# Interface variants of an antibody Fv against a DUF4160 protein

The target is a bacterial DUF4160 domain-containing protein, and the sequence shown may be one domain of it. The site spans several strands, their neighboring loops and part of a helix, mixing hydrophobic and charged side chains.

Target sequence: MPVLARFYGMVVKMYLQGKEHGMAHIHVIYGECAGVIDVKTGQMLEGDLPAKALTMVREWTAANRDALLEMWETQSFRQLLPLE

Starting Fv: VH: EVQLVQSGAEVKKPGESLKISCKGSGYTFEDYSIGWVRQMPGKGLEWMGIIFIIDSETRYSPSFQGQVTISADKSITTAYLQWSSLKASDTAMYYCARGGRDGDDKHGHWGQGTLVTVSS VL: DIVMTQTPLSSPVTLGQPASISCRSSQSLLLLGGPPLFYWLQQRPGQPPRLLIYEASSRASGVPDRFSGSGAGTDFTLKISRVEAEDVGVYYCMQSRQRPYTFGGGTKVEIK

Modelled complex:
């Protein structure tokens, strides 16, 4: 289960797709909370995250959008740099 | 090692205020949340609320909204549960629990509990 | 709120025999593309709760393999293949899919 990045107490993951799912998404975990973020738009699709965490993950997602889309399409995952 | 150490048992009268604590150690406090759970004598577990240490944002169960205050002090890695005016029905065991980040970290660390007794 | 319904309320069992505990949630505990946000906790007499199972089927560190969890979506089961004396206590299911986080009512496992 590939972790793509860790920063500010957050863990960012992308899951292997066993069945079709059209939109690229990542899971962001902070504590007991988890949120699912649309890679293309940065919007939270499901779940809940604290407001500051969501702002940070949106910034990180935007900075890494091309790499995330590539990894989603190829299903070949690598670690990315944390948010600075 | 990760530890959550809670403040000692309390015996109080109705109408008194109380603040109990949960001190975390052995980990980066800001990276996790702290939740509070009530267990009334002989009863099950009830989630009271949570504080996200990263920004001090709190969320309460509707049953506890306005009844308690959850807070934290990052400088001493401590979370708090506070009542402004205790009721006899607040008699219970109170646990703090750390939210996990991944794997078996989730809900794997609990404080020892603080028994609060409120009686005339 | 997501309602968590546990059955049975009490499970008296003979040492060495299996026990099975069910928990049903009022709505799906899946997040898109991920595992269920569902947990089993054990509370031995006089002790705080202890995590047994996370993500419905993964054993927490130090939990014996006689404990197994299964289920997806809304119906979940905890099984103890051979009950030992140390397994006496109350077992709770819990969800963290949606706030407020909620617990099942508990199942007391005891030796008969």

All structures and binding effects are computed, not measured. Numbering is sequential along each chain, and binder residues are labeled heavy or light. Each variant is built on, and compared with, the best design so far.

## CDR-H2 and CDR-L1

The predicted outcome of heavy I54L with heavy R59Y is no real change in binding. The leucine still meets target Y8 and M56 but loses Y30, while the tyrosine gives up a salt bridge to target D48. The contacts do not explain this tolerance, and neither change is kept.

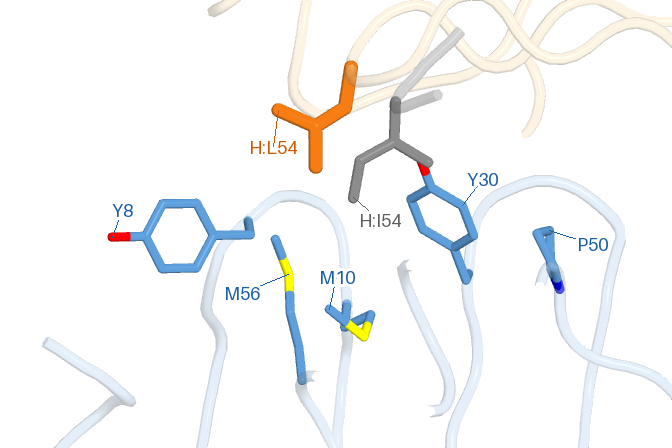
Heavy I54L near target Y8, Y30 and M56, with the old side chain gray, the new one orange and target residues blue. Each close-up shows one of several predicted models, with close polar atoms joined by dashes; the text follows the consensus of the predictions, so the two can differ.

Light G34L is predicted to reduce affinity. The glycine grazes target Y15 and H27, and the leucine variant cannot be placed reliably. The loop may need glycine's small size or backbone freedom.

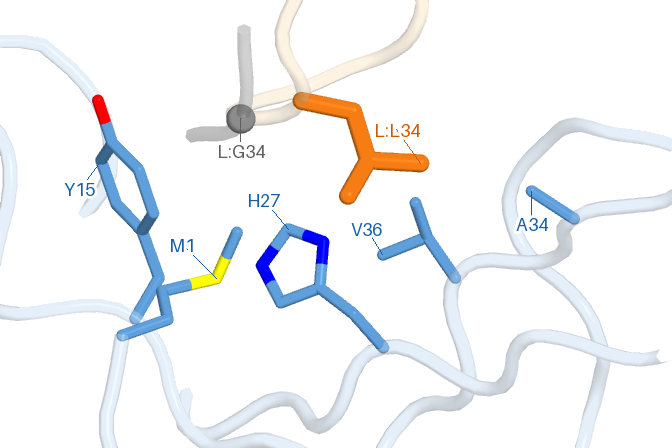
Light G34L near target Y15 and H27.

With heavy D55K, the Fv is expected to rank below the best design so far, still the starting one. The aspartate rests against target K52 and hydrogen-bonds to its backbone. The lysine variant yields no dependable structure, but losing a hydrogen-bond acceptor and pairing like charges are plausible costs.

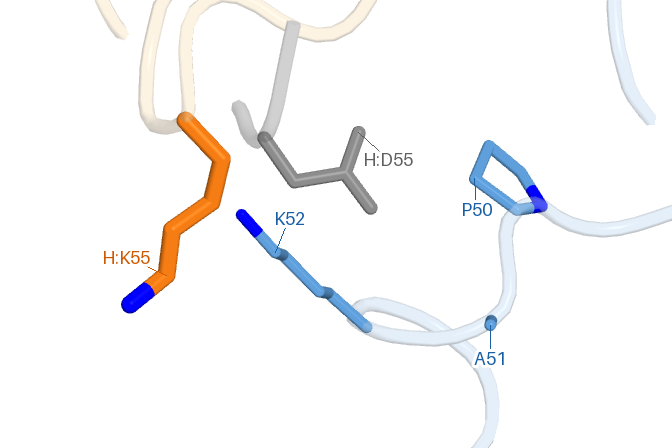
Heavy D55K near target P50, A51 and K52.

## CDR-H3, CDR-L1 and CDR-H1

The heavy K106Y variant shows better predicted binding and is carried forward. The lysine has no stable contact, whereas the tyrosine brushes target G31 and E32. Among other shifts, heavy G103 gains a backbone hydrogen bond to target R6, while heavy D31 and I54 lose hydrogen bonds. With so little direct contact, the ring may help partly by settling CDR-H3.

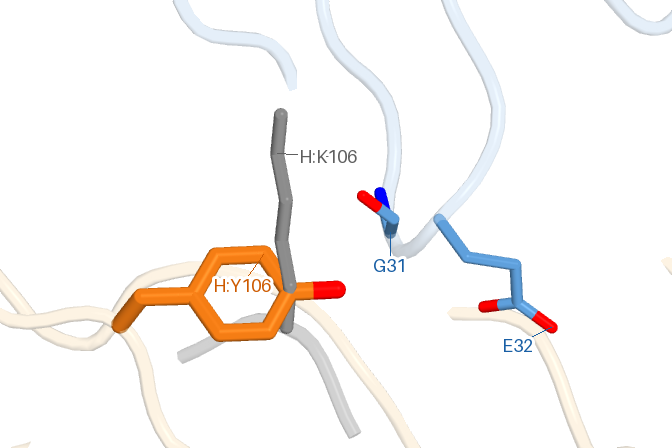
Heavy K106Y near target G31 and E32, with the earlier binder superimposed on the new pose.

Light L32T results in a computed loss of binding. The threonine keeps backbone hydrogen bonds to target H27 and E46 and adds a side-chain bond to E46, but loses leucine's packing against target H25 and V36. The polar contact apparently cannot replace that hydrophobic fit.

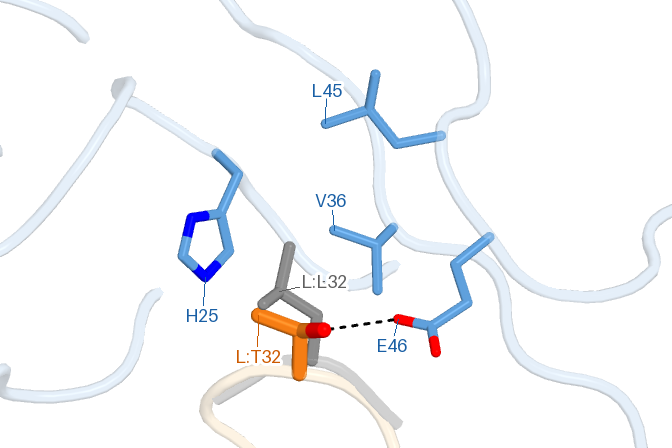
Light L32T near target H25, V36 and E46.

Together, heavy E30T and heavy R101Y are predicted to enhance affinity greatly, and both are kept. The arginine holds a positive charge near target K13. The tyrosine instead hydrogen-bonds to that lysine and extends packing from target V11 to K13 and I29. Heavy T30 forms a backbone hydrogen bond to target Y30, which the glutamate only skims in the preceding design. Relief of repulsion is a plausible contributor, but neither change is tested alone.

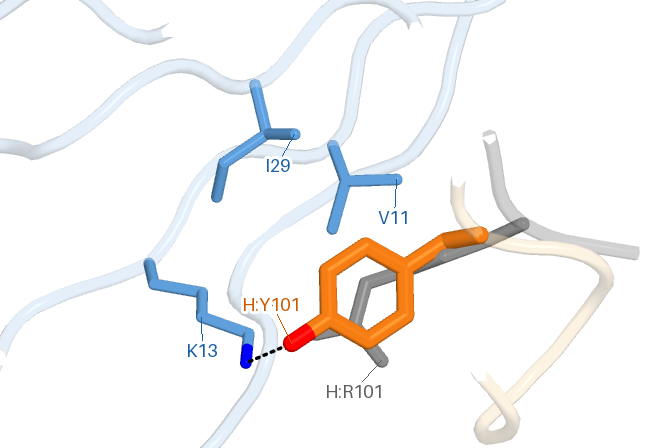
Heavy R101Y near target V11, K13 and I29.

With heavy Y32N and light G33S, the Fv is predicted to rank alongside the best design so far, and neither is adopted. Heavy position 32 keeps its hydrogen bond to target Y30, presumably because the backbone makes it. Light position 33 trades a backbone bond to target Q17 for bonds to H25 and H27, while light L31 and L32 lose contacts with target H27. These effects may cancel.

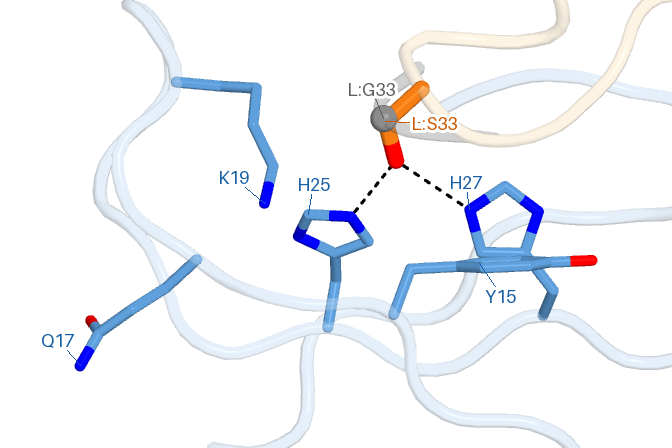
Light G33S near target Q17, H25 and H27.

## CDR-H2 and CDR-H3

The heavy I50Y variant shows poorer modelled binding. The tyrosine lies against target E32, which the isoleucine scarcely reaches, but heavy I54 loses its packing with target M56. The larger ring may disturb how the loop sits.

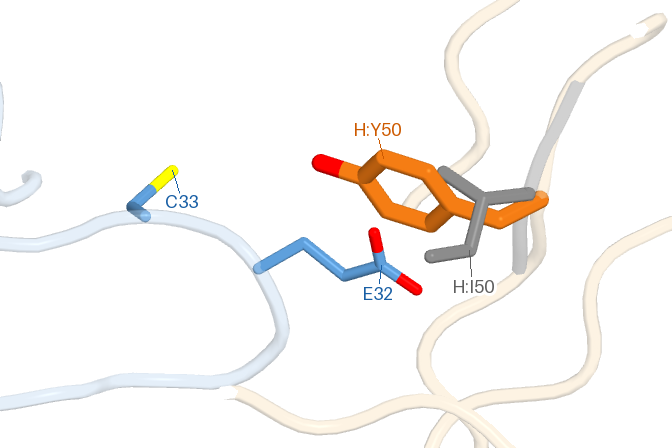
Heavy I50Y near target E32 and C33, with the earlier binder superimposed on the new pose.

Heavy I54G leaves predicted binding essentially as it is and is not kept. Packing against target Y30, P50, K52 and M56 shrinks to a glancing contact with K52, and backbone hydrogen bonds to target Y30 disappear. New contacts may compensate, including heavy D31 with target Y8 and heavy D55 with target P50.

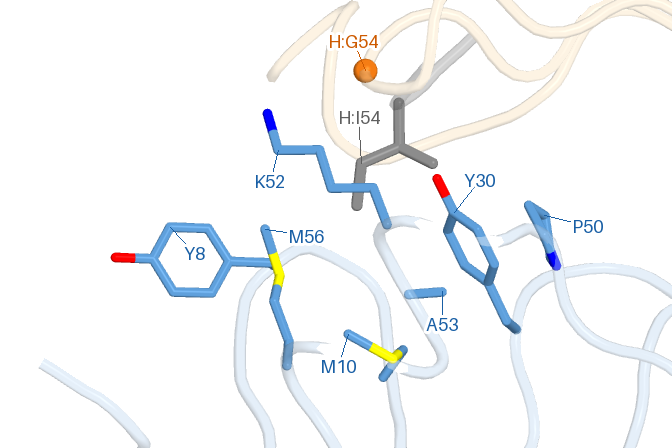
Heavy I54G near target Y30, P50, K52 and M56.

In the modelled complex, heavy G103I is an affinity-reducing change. Glycine's backbone hydrogen bond to target R6 gives way to a marginal contact with target V3. A branched side chain may distort the loop, at a cost that a new salt bridge from heavy D31 to target R6 does not cover.

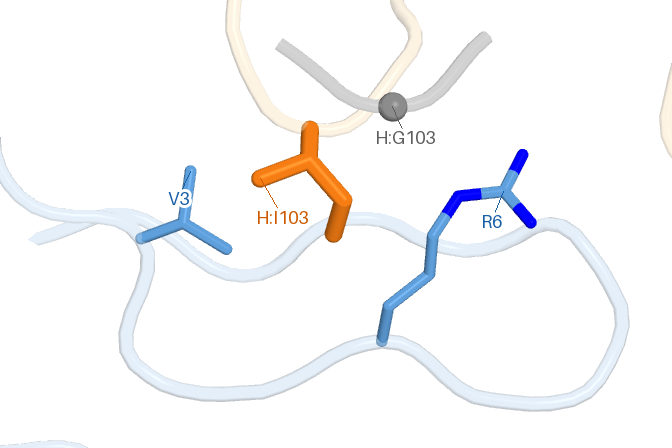
Heavy G103I near target V3 and R6.

## CDR-L1 and CDR-H1

With light L30S, the Fv is expected to rank above the best design so far, and the change is retained. The leucine hardly meets target E46, and the serine makes no lasting contact, so the contacts do not explain the gain. A small polar residue may simply suit this peripheral position.

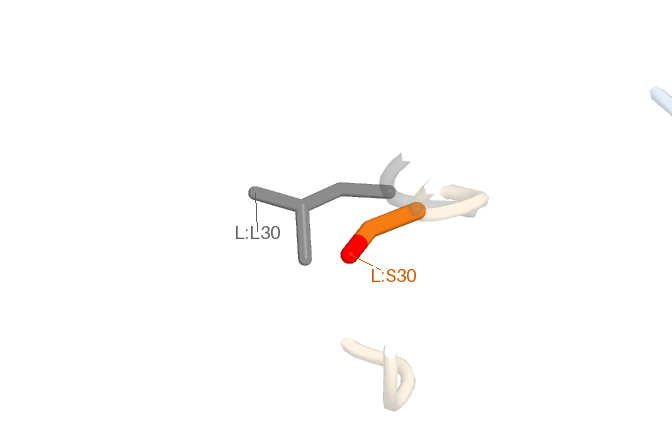
Light L30S, with no target residue close enough to draw.

The variant combining heavy Y32S and light L32G shows poorer predicted binding. Both positions keep their backbone hydrogen bonds, but the glycine loses leucine's packing against target H25 and V36, and heavy Y106 loses its packing with target E32. The parallel with light L32T implicates the missing leucine, although the heavy change may contribute.

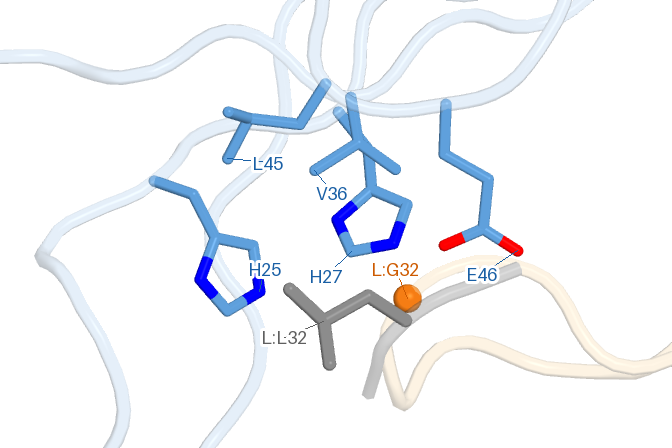
Light L32G near target H25, H27, V36 and E46.

## CDR-H3 at target G31 and E32

The expected outcome of heavy Y106L is a loss of binding. In the best design so far, the tyrosine rests against target E32, whereas the leucine finds no stable partner. Heavy D31 and Y32 also lose hydrogen bonds. Hydrophobicity alone seems insufficient here.

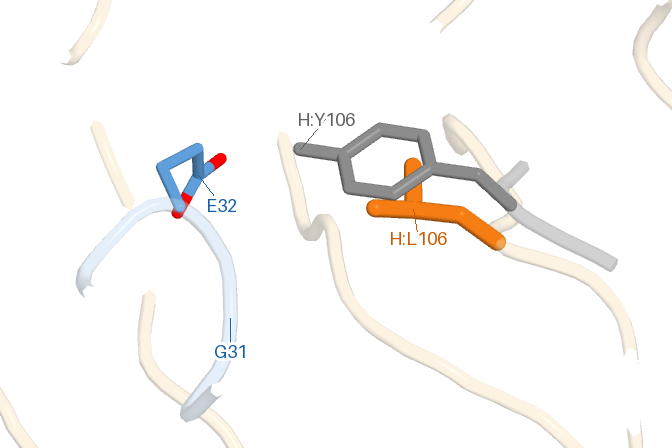
Heavy Y106L near target G31 and E32.

Heavy G99S is predicted to reduce affinity sharply. The glycine just reaches target G31 and E32. The serine presses against target G31, and heavy Y106 no longer packs against target E32. Even a small side chain may crowd this close approach.

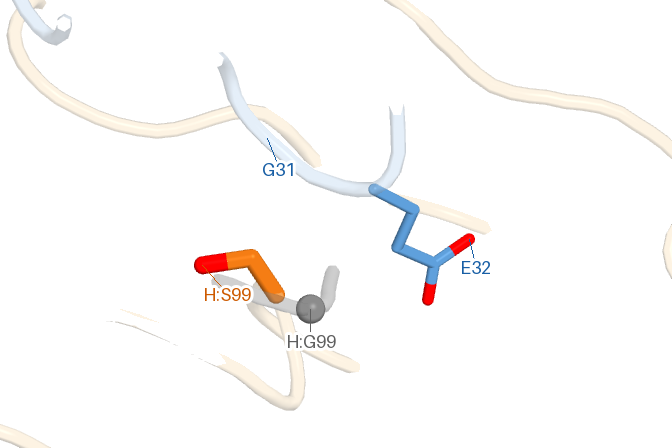
Heavy G99S near target G31 and E32.

With heavy Y106S, the Fv is predicted to rank far below the best design so far. Packing against target E32 is again lost, as are hydrogen bonds from heavy D31 to target G9 and from heavy Y32 and I54 to target Y30. Lysine, leucine and serine all trail tyrosine, suggesting that a broad ring best supports this region.

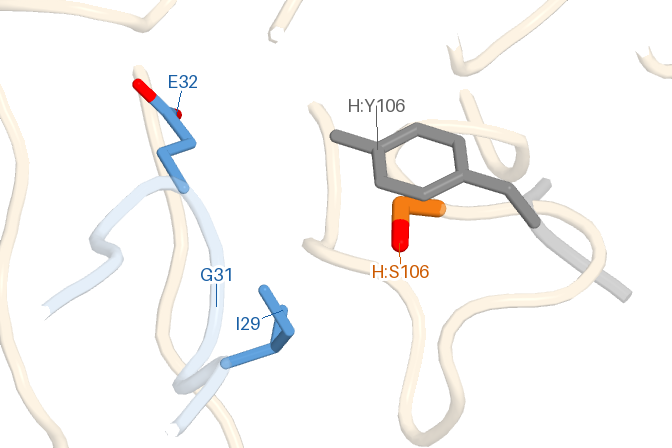
Heavy Y106S near target I29, G31 and E32.

## The whole interface

The overall best design carries heavy E30T, R101Y and K106Y with light L30S. It is predicted to bind far better than the start, through a confidently modelled interface.

Final Fv: VH: EVQLVQSGAEVKKPGESLKISCKGSGYTFTDYSIGWVRQMPGKGLEWMGIIFIIDSETRYSPSFQGQVTISADKSITTAYLQWSSLKASDTAMYYCARGGYDGDDYHGHWGQGTLVTVSS VL: DIVMTQTPLSSPVTLGQPASISCRSSQSLSLLGGPPLFYWLQQRPGQPPRLLIYEASSRASGVPDRFSGSGAGTDFTLKISRVEAEDVGVYYCMQSRQRPYTFGGGTKVEIK

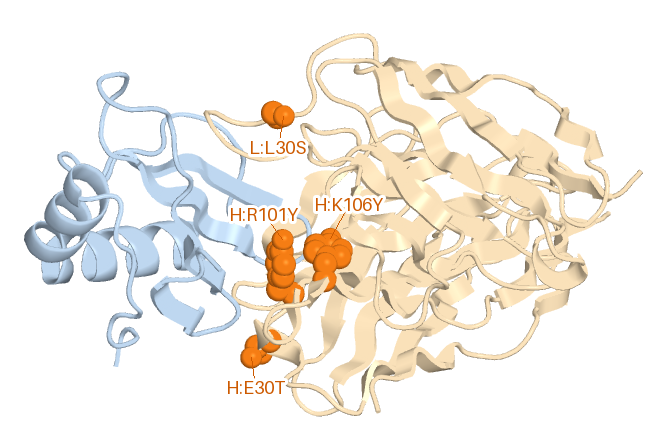
The final complex, with the target pale blue, the binder pale orange and side chains that differ from the start as orange spheres.

The predictions favor tyrosine at heavy 106 against target E32, leucine at light 32 against target H25 and V36, and aspartate at heavy 55 beside target K52. They also favor tyrosine at heavy 101 near target K13 together with threonine at heavy 30, and serine over leucine at light 30. Heavy F52 and light L31 supply further packing, and light R97 and R99 pair with target E46 and D48, although these binder positions are not varied. Heavy 54 tolerates even glycine.

The predictions argue against placing positive charge beside target K52, adding a bulky ring at heavy 50, or enlarging the glycines at heavy 103, light 34 and especially heavy 99.